# Side-chain replacements in a minibinder for an Enterobacterales N-acetyltransferase

The target is an N-acetyltransferase from Enterobacterales, possibly one domain of the full protein.

Target sequence: MGLNIRPVRSDDLDQLVALCAEHAEYEKMSYSDNGQQQRLQIALFSQPARLFIWVVADDNDDLHGYLSVTIDYSTWSAAQFVYMDCLYLTADLRGQGIGRQLMNTLIDFAEQQQCAEIQWQTPPDNQLGIGFYHHIGAASLTKIRFTLRQGSRLWHV

The site combines helices, strands and loops, with polar residues beside a stretch of aliphatic and aromatic side chains. The binder has 85 residues.

Starting binder sequence: SEEEELKEAFKKALEELPEADKKVLNEILQKILNGDEEALEQLVDFIADVFWLIPFYDYIKAKREGNTLYIYLAGVEMEFELKKQ

The two are predicted to dock like this:
Amino acid sequence: MGLNIRPVRSDDLDQLVALCAEHAEYEKMSYSDNGQQQRLQIALFSQPARLFIWVVADDNDDLHGYLSVTIDYSTWSAAQFVYMDCLYLTADLRGQGIGRQLMNTLIDFAEQQQCAEIQWQTPPDNQLGIGFYHHIGAASLTKIRFTLRQGSRLWHV
Amino acid sequence: SEEEELKEAFKKALEELPEADKKVLNEILQKILNGDEEALEQLVDFIADVFWLIPFYDYIKAKREGNTLYIYLAGVEMEFELKKQ
Repeated sequence: MGLNIRPVRSDDLDQLVALCAEHAEYEKMSYSDNGQQQRLQIALFSQPARLFIWVVADDNDDLHGYLSVTIDYSTWSAAQFVYMDCLYLTADLRGQGIGRQLMNTLIDFAEQQQCAEIQWQTPPDNQLGIGFYHHIGAASLTKIRFTLRQGSRLWHV
Repeated sequence: SEEEELKEAFKKALEELPEADKKVLNEILQKILNGDEEALEQLVDFIADVFWLIPFYDYIKAKREGNTLYIYLAGVEMEFELKKQ
């Protein structure tokens, strides 16, 4: 099977949404079908783009993985950084070096965008990842994320 | 210790792998048992992919000595006995 890592295209979005749902199930989370495809279309293909995605596609343009990132800004560093949002491969692709190729793509992107820093998060129950990242010297910061949704009792519109 | 916590976390993560991932892992382990020279690198790539360690694959190593498989995560050595399936 021939595999190609490439930027996502508009005609991939049906499969991308399905892949996001598969990823969420793998992580034991839920994924909404509430206009996601239309909002992703806007985020990816507007100028400037708000979201950047690469897909792992086969010779039939069927998708087997994706990497999504944003560029964010730190006021205290006065600098941009790349935020790695999602990285997912279907089980049959694991152990074939595809993840390495996606990370090379991410690093090249960070350099092109003149970002000196890549940030990511992991669930608190990922003891292996947390322990590993600390052993290699990555810095971590623990925060509790709160969410206030528009339309809640505290946020009248 | 921090090393013992990492070892225990790795063993737990392996036990909790989804069945599809366990199948792939077992296939790689059988290749190692059969002397496939590329299978150790496949194992390193698999570990990085499954556990989100990909940015740091240079910090993951594996080697075989007889029936013992050694896995190194950030320099922390772990031993596993290879068993024919």

All structures and outcomes here are computed predictions, not laboratory measurements. Each mutant is compared with the parent sequence, meaning the best design up to that point.

## 1. F46S

Variant F46S shows a predicted loss in affinity. Phe46, in binder helix 3, rests against target Arg94, whereas serine makes no lasting contact. The binder shifts, and its Pro18 and Asp21 lose their respective packing and hydrogen bond with target Tyr26. Despite new loop contacts, the ring seems to be needed to seat this side of the binder.

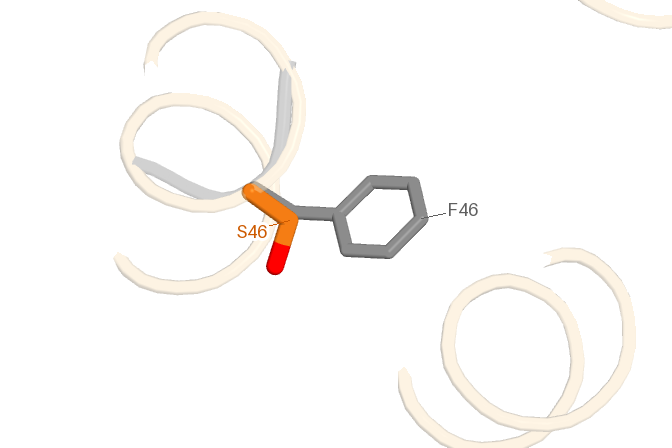
F46S with the parent overlaid on the new pose, the old side chain gray and the new one orange; target residues, blue in these close-ups, are too distant to appear. These views use one predicted model apiece and draw its polar contacts as dashes; a bond that most other predictions lack is treated as absent in the text.

## 2. D21Y and Y59E

With D21Y and Y59E in place, predicted binding falls. Asp21, in binder helix 2, hydrogen-bonds to target Tyr26 and forms a salt bridge with Arg94. The bulky, neutral tyrosine only grazes Tyr26. In the binder loop after helix 3, Glu59 keeps the old tyrosine's contact with target Phe132 but loses Ile136. The pose shifts, and either replacement could be responsible.

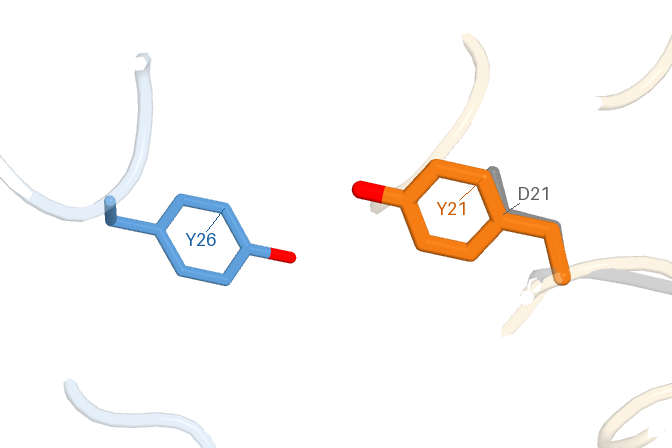
D21Y beside target Tyr26, with the parent overlaid on the new pose.

## 3. F10H and I60H

Against the parent sequence, the F10H/I60H mutant loses on predicted affinity. In the parent, Phe10 of binder helix 1 meets target Leu128, and Ile60 of strand 1 meets target Phe132. The mutant has no reliable pose. Polar histidines may suit these hydrophobic partners poorly, though their separate effects are unknown.

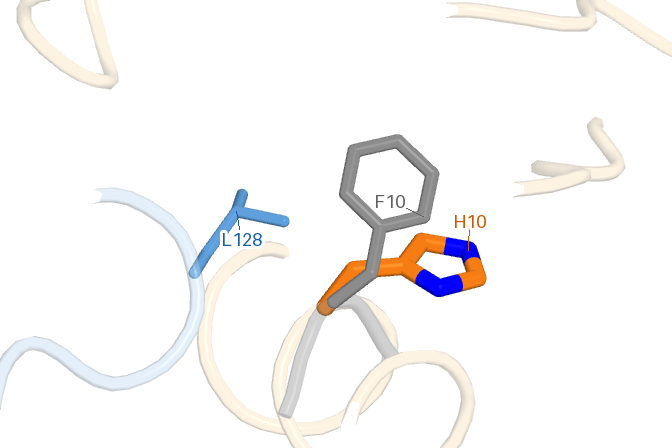
F10H near target Leu128.

## 4. D45S and I60V

The D45S/I60V mutant is computed to lose affinity. Asp45, in binder helix 3, forms a salt bridge with target Arg100 and a hydrogen bond to the Gly97 backbone. Serine removes that charge, while valine shortens the strand residue facing target Phe132. Both could loosen the fit, but the pose is too uncertain to tell.

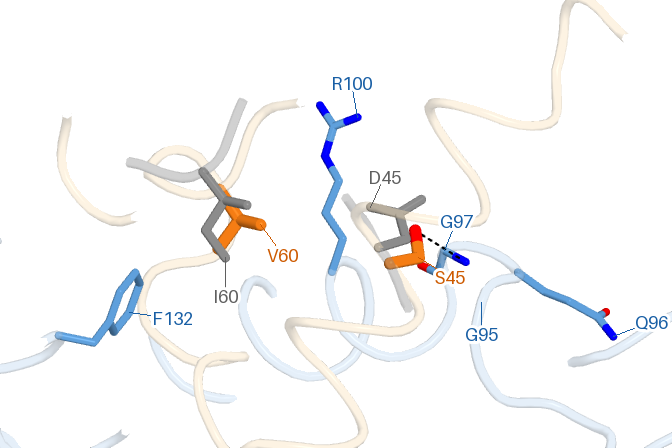
D45S and I60V with target Gly95, Gly97, Arg100 and Phe132.

## 5. D21I and F51W

With D21I and F51W in place, predicted binding falls sharply. Isoleucine cannot reproduce the polar bonds from binder Asp21 to target Tyr26 and Arg94. Tryptophan enlarges the helix 3 residue that lies against target Leu128. No dependable pose emerges, so lost polarity and crowding both remain possible causes.

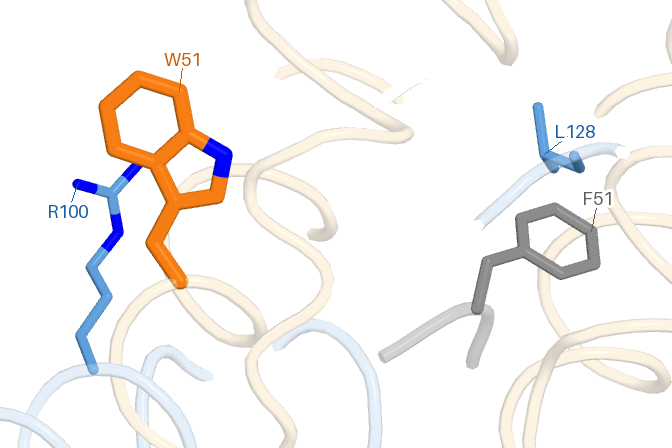
F51W overlaid on the parent's pose, near target Arg100 and Leu128.

## 6. Q42S and F51A

Against the parent sequence, the Q42S/F51A mutant roughly ties on predicted affinity. In binder helix 3, Gln42 only brushes target Gly95, while Ser42 hydrogen-bonds to its backbone. Ala51 still reaches target Leu128. The large ring may be dispensable, or the new bond may offset its removal. The parent is retained.

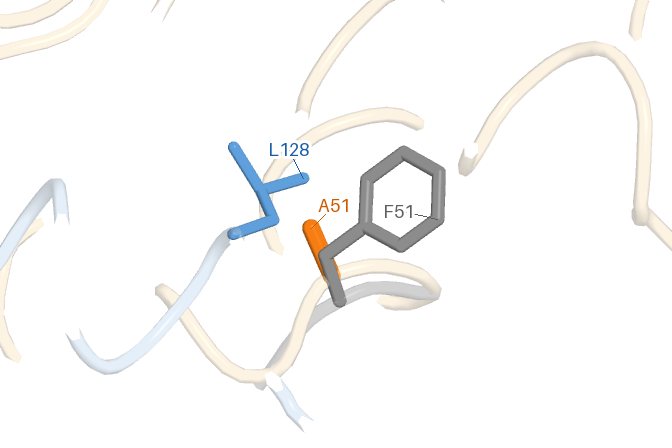
F51A beside target Leu128.

## 7. E41Q and Y57R

The E41Q/Y57R mutant shows a predicted loss in affinity. Both binder positions face target Arg100: Glu41 in helix 3 is just within reach, and Tyr57 in the loop lies against it. Removing a negative charge and adding a positive one plausibly repels the arginine, although there is no trustworthy pose to confirm this.

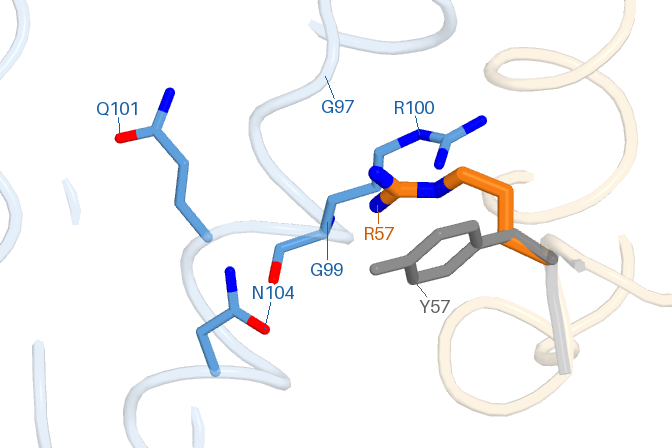
Y57R overlaid on the parent's pose, near target Gly97, Arg100 and Asn104.

## 8. P55M

With P55M in place, predicted binding rises. Pro55, in the binder loop, touches only target Met103. Methionine keeps that partner and extends to Met84 and Trp120, which binder Trp52 now contacts too. A longer, flexible, nonpolar side chain probably fills this hydrophobic patch better, and removing proline may also free the backbone. This mutant becomes the parent sequence.

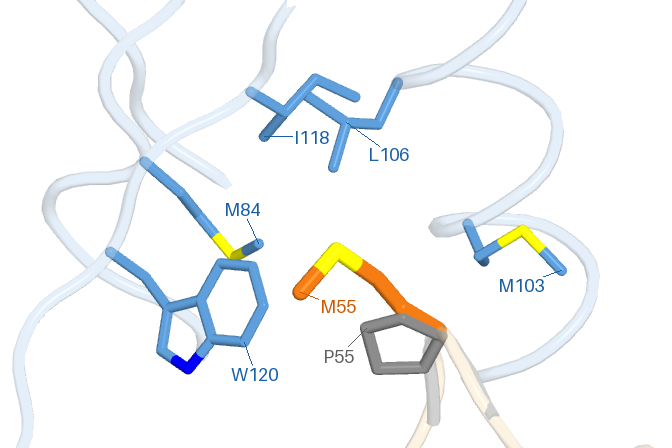
P55M among target Met84, Met103 and Trp120.

## 9. E3K and L73H

Against the new parent sequence, the E3K/L73H mutant loses heavily on predicted affinity. Glu3, in binder helix 1, hardly reaches target His135, while Leu73 in strand 2 sits against target Phe132. The mutant cannot be placed with confidence. A polar ring at a hydrophobic contact is a plausible cause, but the charge reversal may also contribute.

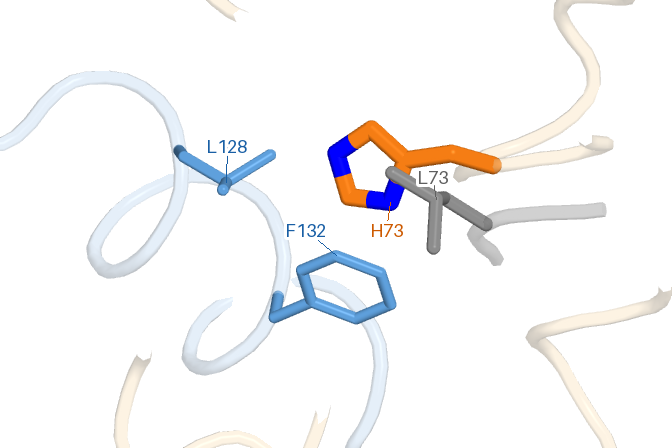
L73H near target Leu128 and Phe132.

## 10. Y59D and A74L

The Y59D/A74L mutant is computed to lose affinity. Like glutamate earlier, binder Asp59 keeps target Phe132 but loses Ile136. Leu74, in the loop after binder strand 2, touches target Phe132 and His135 as alanine does. However, binder Leu6 loses target Gly131 and Phe132, and binder Val76 loses His135. The acid may suit this nonpolar surface poorly, or leucine may push its neighbors away.

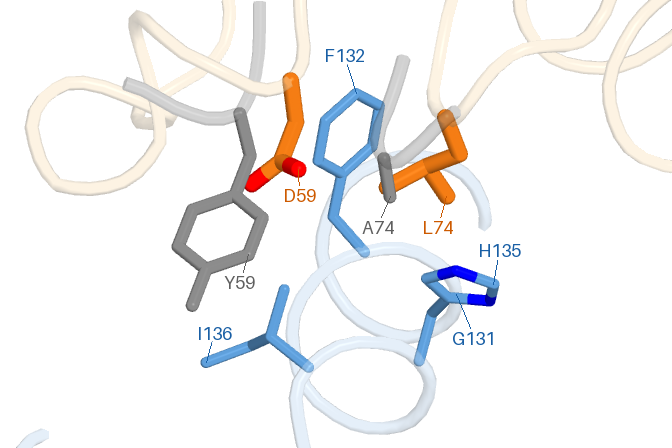
A74L and Y59D with target Gly131, Phe132, His135 and Ile136.

## 11. F10I

With F10I in place, predicted binding falls. Isoleucine in binder helix 1 still contacts target Leu128, and binder Ala74 even gains a backbone hydrogen bond to target His135. The contacts do not explain the loss. Phenylalanine's size and shape may matter, perhaps within the binder's own fold.

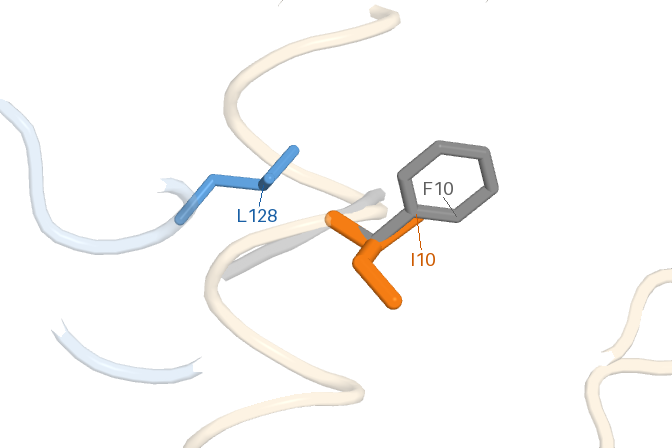
F10I beside target Leu128.

## 12. D21L and Q42L

Against the parent sequence, the D21L/Q42L mutant loses by a wide margin on predicted affinity. Neither leucine holds a stable target contact, so binder position 21 gives up its bonds to target Tyr26 and Arg94. The pose moves, separating binder Pro18 from Tyr26 and binder Ala9 from Gln127 and Leu128. Since Gln42 makes little contact, the missing aspartate is the likelier cause, though it is not isolated here.

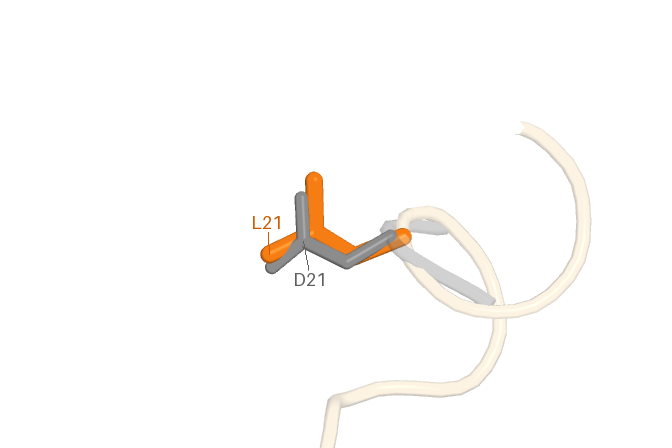
D21L with the parent overlaid on the new pose and no target residue near enough to draw.

## 13. W52F and Y59H

The W52F/Y59H mutant shows a predicted gain in affinity. In the binder loop, Phe52 keeps tryptophan's packing with target Met84, Leu87 and Trp120, and its backbone hydrogen bond to Tyr133. His59, unlike the acids tried there, keeps both target Phe132 and Ile136. Smaller rings may fit more comfortably, but the unchanged partners do not explain the gain or assign it to either replacement. Both pass into the parent sequence.

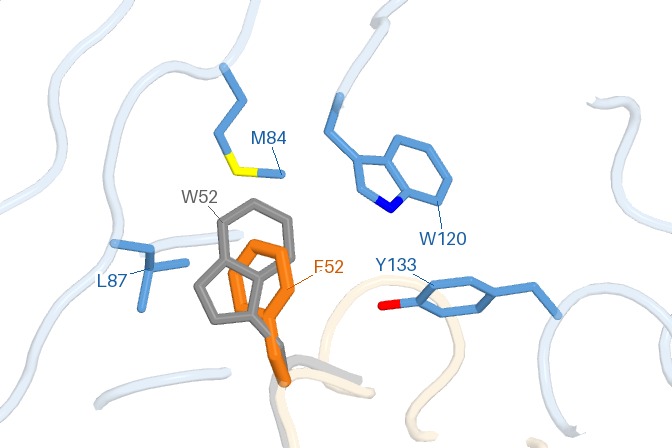
W52F among target Met84, Leu87, Trp120 and Tyr133.

## 14. D21E

With D21E in place, predicted binding falls steeply. Binder Glu21 preserves the salt bridge with target Arg94 but loses the hydrogen bond to Tyr26, and binder Pro18 also parts from that ring. Charge alone therefore seems insufficient. Aspartate's shorter reach probably lets it engage both target residues at once, consistent with the losses in the other mutants at this position.

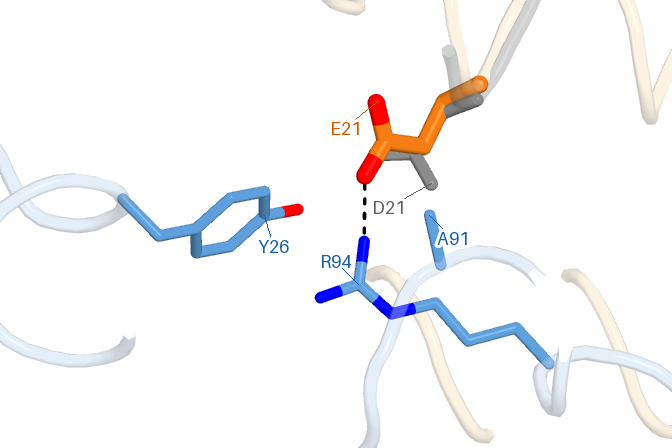
D21E with target Tyr26, Ala91 and Arg94.

## 15. L53M and I54V

Against the parent sequence, the L53M/I54V mutant wins on predicted affinity. In the binder loop, Met53 keeps target Phe132 and exchanges Tyr133 for Leu128. Val54 keeps target Gly99 and Met103 but lets go of Leu87. A flexible side chain beside a smaller one may help the loop settle, though neither can be credited alone. Both replacements are kept.

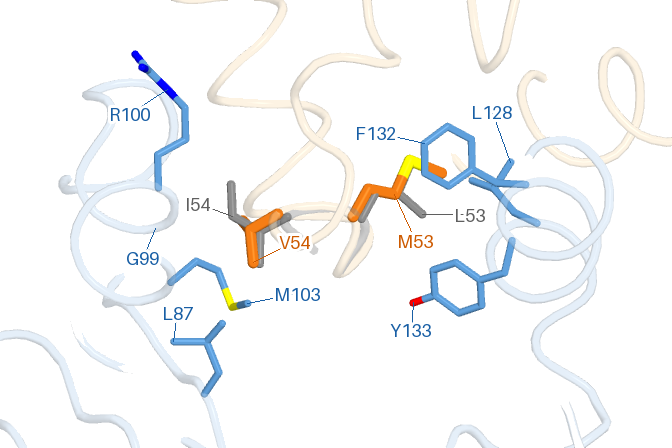
I54V and L53M with target Leu87, Gly99, Met103, Leu128, Phe132 and Tyr133.

## The resulting design

The best design carries W52F, L53M, I54V, P55M and Y59H, all in one loop. Its interface is modelled with confidence, and its predicted binding is far stronger than that of the starting binder.

Final binder sequence: SEEEELKEAFKKALEELPEADKKVLNEILQKILNGDEEALEQLVDFIADVFFMVMFYDHIKAKREGNTLYIYLAGVEMEFELKKQ

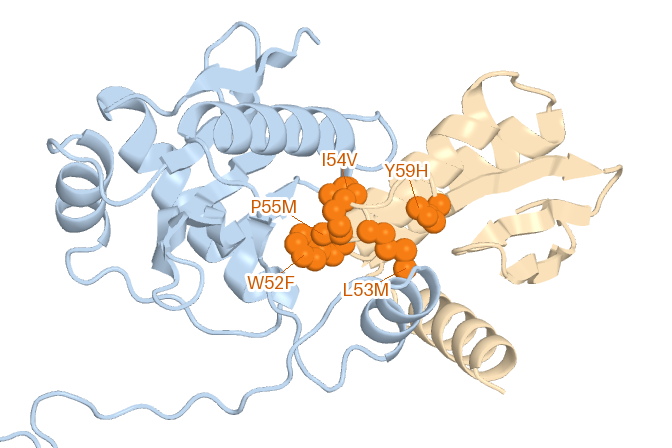
The final complex, with the target pale blue, the binder pale orange and the side chains that differ from the start as orange spheres.

## What the predictions favor

On the polar side of the site, the predictions favor binder Asp21 linking target Tyr26 and Arg94, with Phe46 against the same arginine. Even glutamate is a poor substitute at position 21. Binder Glu41 and Asp45 form salt bridges with target Arg100 in the final model, and Tyr57 lies against it. Paired replacements suggest keeping those acids and avoiding positive charge nearby.

The hydrophobic surface around target Met84, Leu87, Met103, Trp120 and Phe132 favors a nonpolar binder loop: Phe52, Met53, Val54, Met55 and the unchanged Phe56. Fit appears to matter more than bulk, and only Met55 shows a predicted benefit in isolation.

Along the target helix bearing Leu128, Phe132 and Ile136, the predictions favor binder Phe10 over isoleucine. More tentatively, they favor a ring at position 59, aliphatic residues at 60 and 73, and a small residue at 74. Acids at 59, histidine at 10, 60 or 73, and leucine at 74 are best avoided, although each is tested only alongside another replacement.